Researcher: An isoleucine on one of the target's helices is ringed by side chains from all three CDRs of this nanobody. The target is a CoA-binding domain-containing protein from a Bacteroidales bacterium, possibly just one domain of it.

Target sequence: MIGKEGVKIGILTVPGDQADETVRIMVEAGIKGVLNYTPTPVEVPDDVYLEEYNMISSLEKVAFYVKEQGK

Starting nanobody: QVQLVESGGGLVQPGGSLRLSCAASGFIDSIVAHGWYRQAPGKQRELVARFYRRSPNRYADSVKGRFTISGDNAKNTVYLQMNSLKPEDTAVYYCNAVRFVGELLLHLDYYWGQGTQVTVSS

Modeller: That is Ile25, with residues numbered sequentially along each chain, not by an antibody scheme. The binder's CDR2 faces charged residues on that helix, while CDR3 pairs backbones with the target strand at Ile9 and Ile11. All structures and binding outcomes here are computational estimates, not measurements.

Researcher: What does L106V do in CDR3?

Modeller: Computed binding goes up, making this the current lead. Like leucine, valine touches the target's Lys8 and forms backbone hydrogen bonds with Ile9 and Ile11. The binder's Phe100 trades contact with Met26 for Lys8. Valine's preference for strands may steady the pairing.

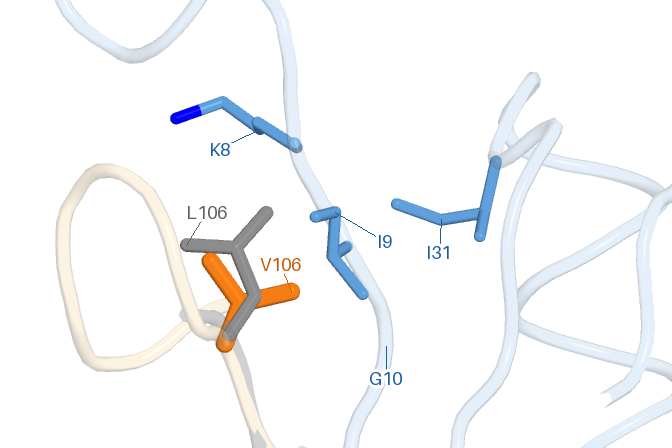
L106V near target Lys8, Ile9 and Ile31, with the old side chain gray, the new one orange and target residues blue. Throughout, dashed lines are the polar contacts of just the one model drawn; the description keeps to bonds found in a majority of the models.

Researcher: And V106W at the same position?

Modeller: The predicted effect is negative, so valine stays. The design has no reliable placement on the target. Tryptophan may be too bulky for valine's space beside the target's Lys8.

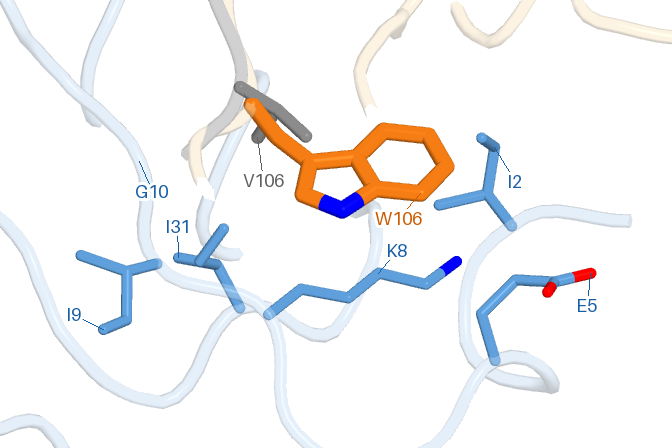
V106W near target Lys8, Ile9 and Ile31.

Researcher: How does L104E/L105P/V106P fare in CDR3?

Modeller: Computed binding goes down, and the binding position becomes uncertain. In the current lead, all three residues lie along the target strand. Proline lacks the backbone NH that pairing uses, a plausible cause, though these edits cannot be separated.

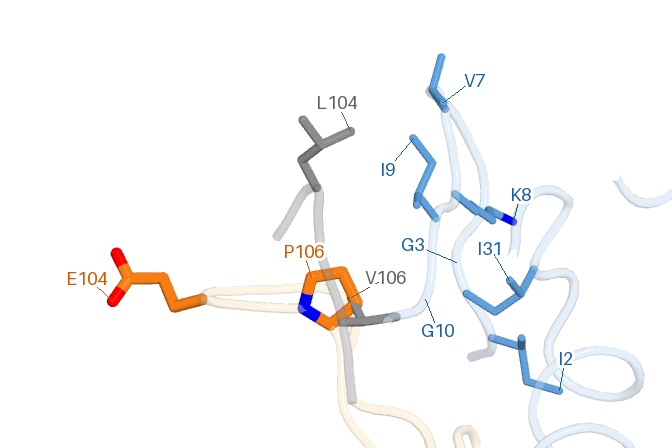
V106P and L104E near target Val7, Lys8 and Ile9.

Researcher: What about L105F/H107P in that stretch?

Modeller: The predicted effect is strongly negative, with no dependable pose. The binder's Leu105 rests against the target's Ile9 and Ile11, while His107 grazes Ile11 and Met26. A bigger ring could crowd the strand, or proline could distort the loop.

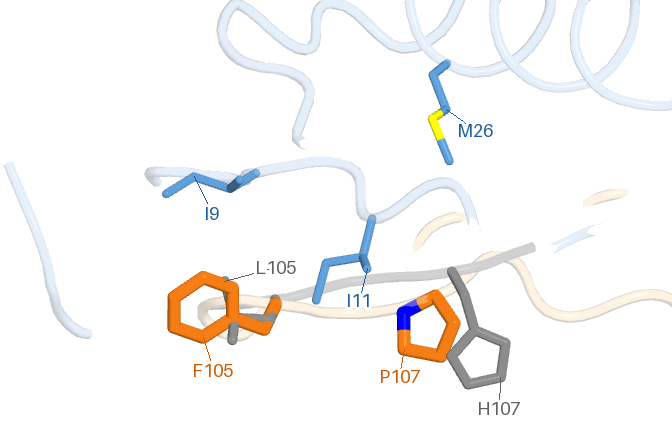
L105F and H107P near target Ile9, Ile11 and Met26.

Researcher: What comes of L104R/H107T, also in CDR3?

Modeller: Computed binding goes up, and both edits enter the current lead. Arginine gives up leucine's contacts with the target's Gly3, Val7 and Ile9 but keeps the backbone bond to Ile9. Threonine sits against Ile11, which histidine only brushed. Its branched shape may suit the strand, but neither edit is isolated.

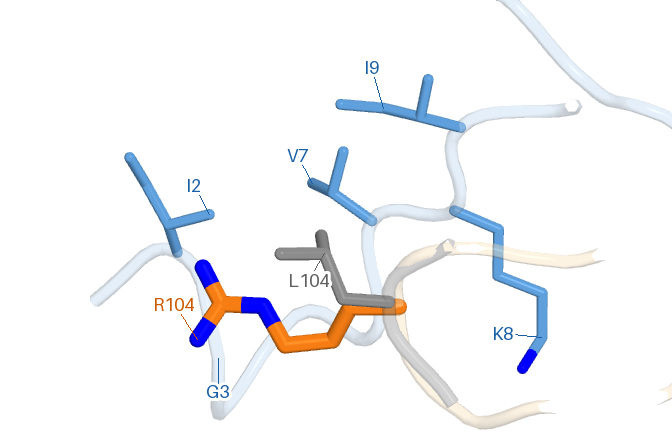
L104R near target Gly3, Val7 and Ile9.

Researcher: In CDR2, what does R58E do?

Modeller: Computed binding goes down sharply. In the current lead, Arg58 lies against the target's like-charged Arg24 and forms a salt bridge with Glu28. With glutamate, no trustworthy pose emerges. Repulsion from the helix's acids probably outweighs any attraction to Arg24.

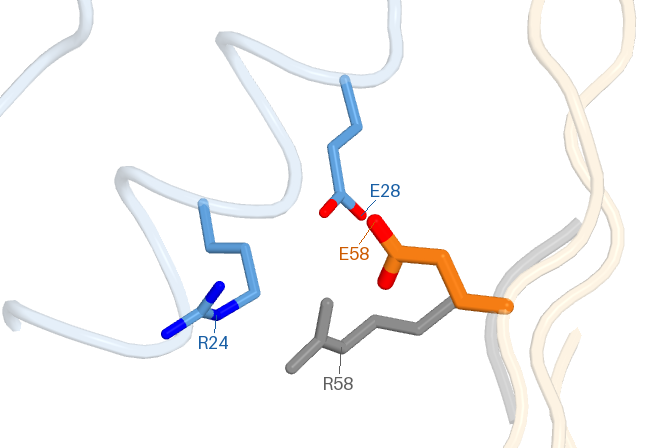
R58E near target Arg24 and Glu28, with the variant laid onto the earlier design's pose.

Researcher: And R50P in the same loop?

Modeller: Its predicted effect is negative. Arg50 forms salt bridges with the target's Glu21 and Glu28 and leans on Ile25, whereas proline makes no lasting contact. The binder's Tyr52 also loses its hydrogen bond to Glu28. Arginine's length and charge seem suited to this acidic, partly greasy surface.

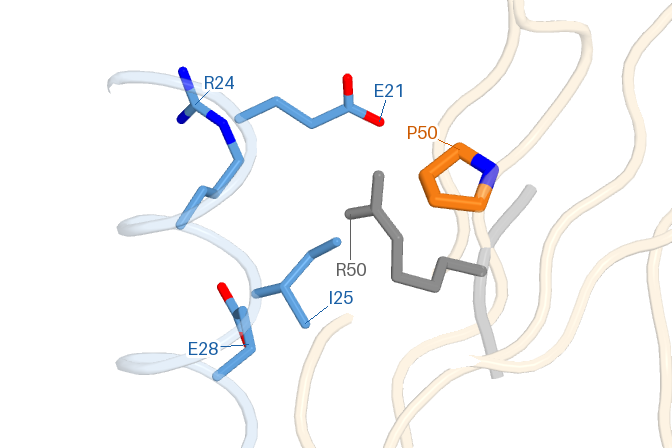
R50P near target Glu21, Ile25 and Glu28.

Researcher: Does S30D in CDR1 change anything?

Modeller: Computed binding is essentially unchanged, so the edit is set aside. Neither serine nor aspartate keeps contact with the target, leaving the added charge without an evident partner.

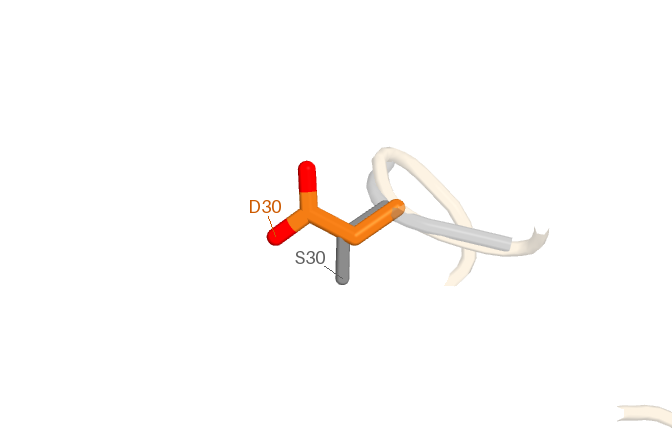
S30D, with no target residue close enough to draw.

Researcher: What about P56S/V101E, in CDR2 and CDR3?

Modeller: The predicted effect is neutral, and the current lead stands. Neither position consistently touches the target, before or after. The binder's Ser55 gains a hydrogen bond to the target's Glu28 as Tyr52 loses one, perhaps an even trade.

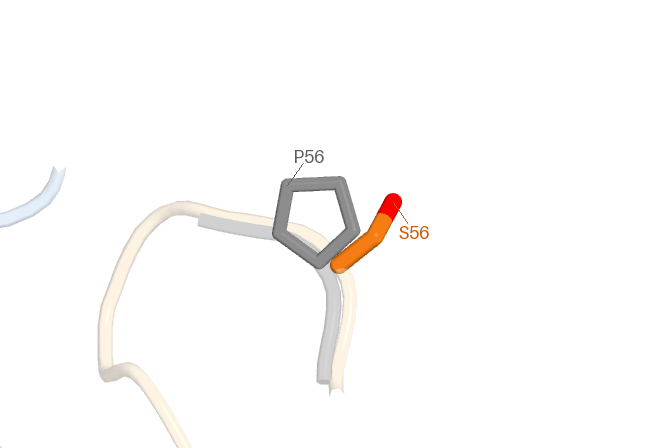
P56S with the old binder laid onto the new pose and no target residue close enough to draw.

Researcher: And P56S alone?

Modeller: Computed binding stays about level, so proline remains. Serine makes no steady contact either, and the binder's Tyr52 slips off the target's Ala29. Proline's rigidity appears dispensable here.

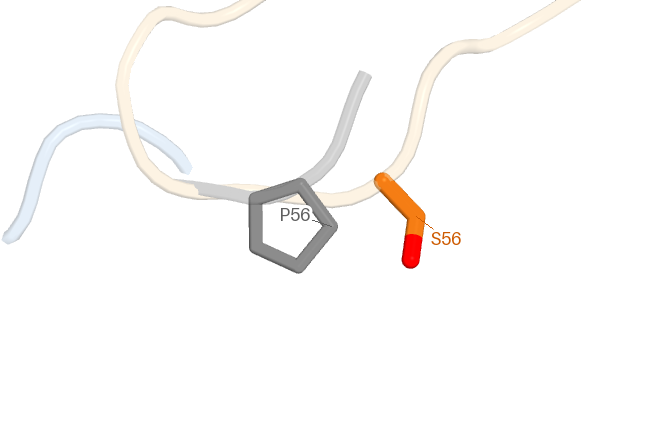
P56S, with no target residue close enough to draw.

Researcher: How does V98I/L108W fare in CDR3?

Modeller: The predicted effect is strongly negative, and the pose is unresolved. The binder's Val98 touches the target's Ile25, and Leu108 nestles against Thr22, Ile25 and Met26. Both edits add bulk, which may overfill this patch.

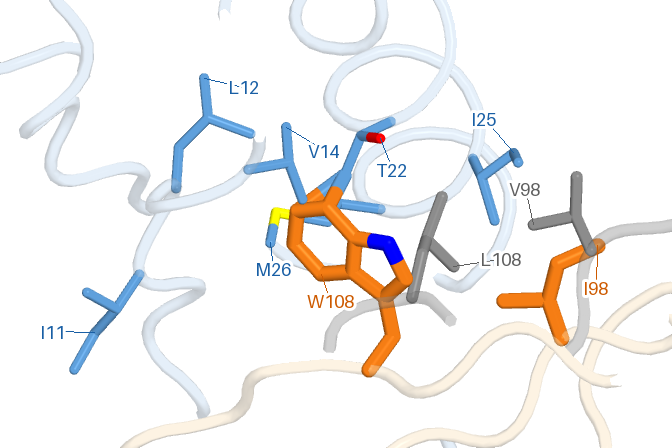
L108W and V98I near target Thr22, Ile25 and Met26.

Researcher: Back at position 106, what does V106A do?

Modeller: Computed binding goes down. Alanine keeps the backbone bonds to the target's Ile9 and Ile11 but loses the Lys8 contact. With valine ahead of alanine, leucine and tryptophan, a compact branched side chain seems the best fit.

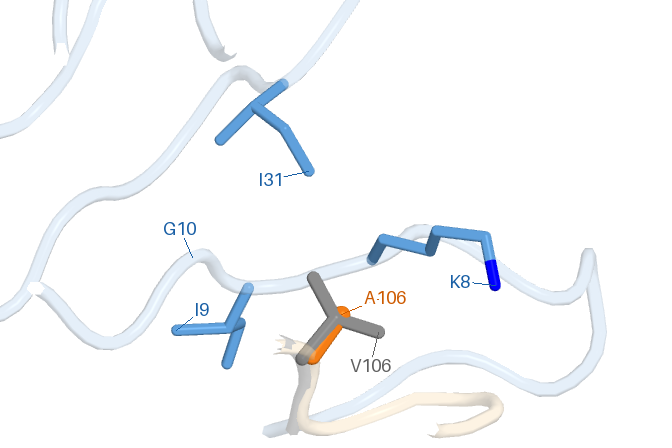
V106A near target Lys8, Ile9 and Ile31.

Researcher: And L108F on its own?

Modeller: Computed binding goes down steeply. Phenylalanine keeps the target's Ile25 and Met26 but swaps Thr22 for Ala29, while the binder's Tyr37 and Tyr52 lose hydrogen bonds to Glu21 and Glu28, respectively. The ring may shift the binder along the helix, despite some new contacts.

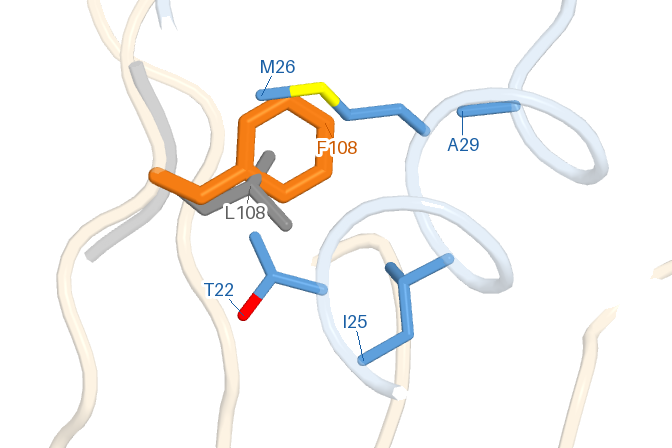
L108F near target Thr22, Ile25, Met26 and Ala29.

Researcher: Further along CDR3, what about Y110L?

Modeller: The predicted effect is negligible, and tyrosine stays. It hydrogen-bonds to the target's Thr22 and touches Ile25, while leucine only skims Ile25. That hydrogen bond apparently contributes little.

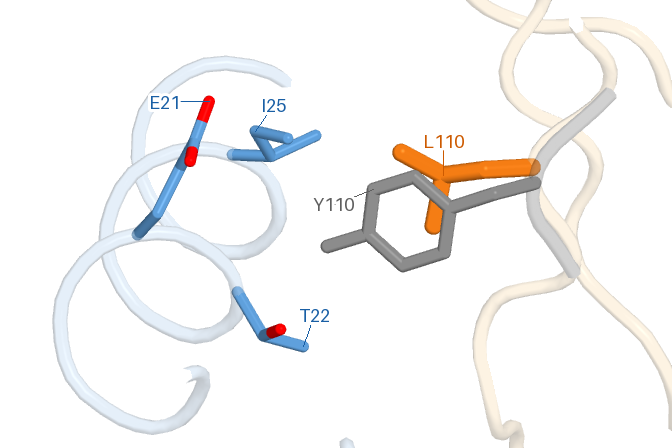
Y110L near target Glu21, Thr22 and Ile25.

Researcher: What does S55T/Y110G do, across CDR2 and CDR3?

Modeller: Computed binding holds steady, and neither edit is kept. Threonine preserves serine's hydrogen bond to the backbone of the target's Glu28. Glycine drops tyrosine's contacts altogether, again suggesting that the ring is optional.

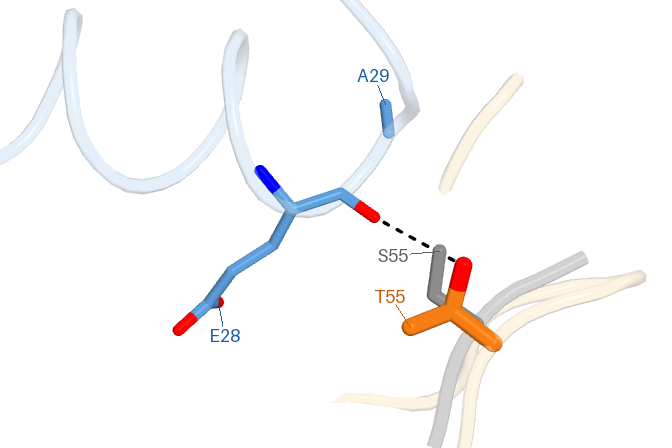
S55T near target Glu28 and Ala29.

Researcher: How about R104H/L108W in CDR3?

Modeller: The predicted effect is heavily negative, with no credible placement. Arg104's backbone bond to the target's Ile9 and Leu108's helix contacts can no longer be traced. Histidine may contribute, but every design with an aromatic at 108 fares much worse, which points to crowding there.

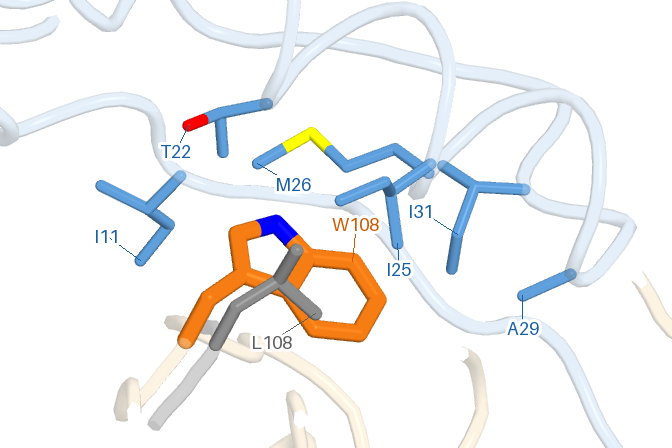
L108W near target Thr22, Ile25 and Met26.

Researcher: What comes of V101E/E103D/Y110H, all in CDR3?

Modeller: Computed binding goes up, and the current lead takes all three. Position 101 stays clear of the target, aspartate keeps glutamate's backbone hydrogen bond to Lys8, and histidine loses tyrosine's contacts. The binder's Tyr52 and Arg58 also lose their polar links to Glu28. The contacts don't explain the gain.

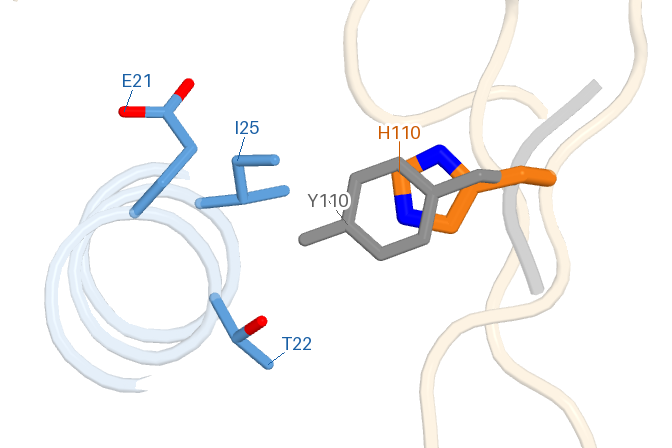
Y110H near target Glu21, Thr22 and Ile25.

Researcher: And S30D/S55G, in CDR1 and CDR2?

Modeller: The predicted effect is positive, so both are kept. Asp30 stays away from the target, and glycine only brushes Glu28, losing serine's hydrogen bond. The binder's Ala33, Tyr52 and Arg53 gain contacts with Ile25, Glu21 and Ala29, respectively. S30D alone was neutral in an earlier design, so glycine's flexibility may let CDR2 resettle, though it is never tested alone.

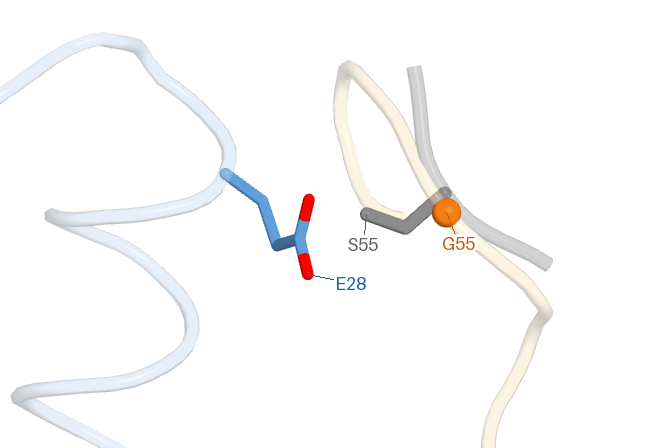
S55G near target Glu28.

Researcher: Which design is best overall?

Modeller: That one, carrying S30D/S55G/V101E/E103D/L104R/L106V/H107T/Y110H. Its computed binding is far above the start's, with moderate confidence in the modelled interface.

Final nanobody: QVQLVESGGGLVQPGGSLRLSCAASGFIDDIVAHGWYRQAPGKQRELVARFYRRGPNRYADSVKGRFTISGDNAKNTVYLQMNSLKPEDTAVYYCNAVRFEGDRLVTLDHYWGQGTQVTVSS

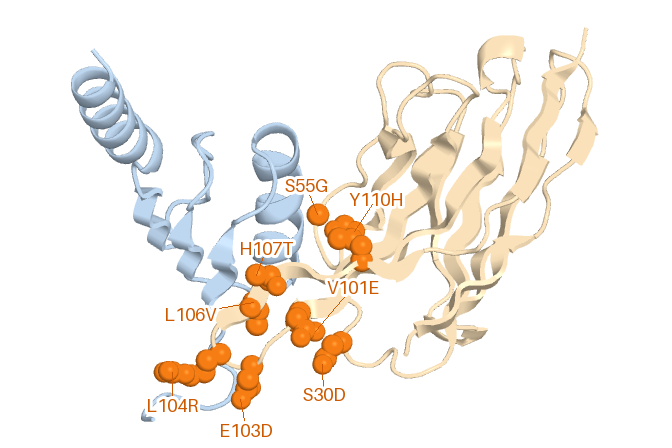
The final complex, with the target pale blue, the binder pale orange and side chains that differ from the start as orange spheres.

Researcher: So what does this target want from a binder?

Modeller: The predictions favor a CDR3 that pairs its backbone with the target's Ile9 and Ile11, using leucine at binder position 105 and compact, branched valine at 106, with Arg104 and Thr107 alongside. On the helix, they favor leucine at 108 against the target's Thr22, Ile25 and Met26, and arginines at 50 and 58 facing its glutamates. The binder's Tyr52, Val98 and Phe100 complete the hydrophobic cover around the target's Ile25 and Ala29, though none is varied alone. Binder positions 30, 56, 101 and 110 look tolerant. The predictions argue against aromatics at 108, tryptophan or alanine at 106, proline at 50, glutamate at 58 and, less certainly, prolines in the pairing stretch.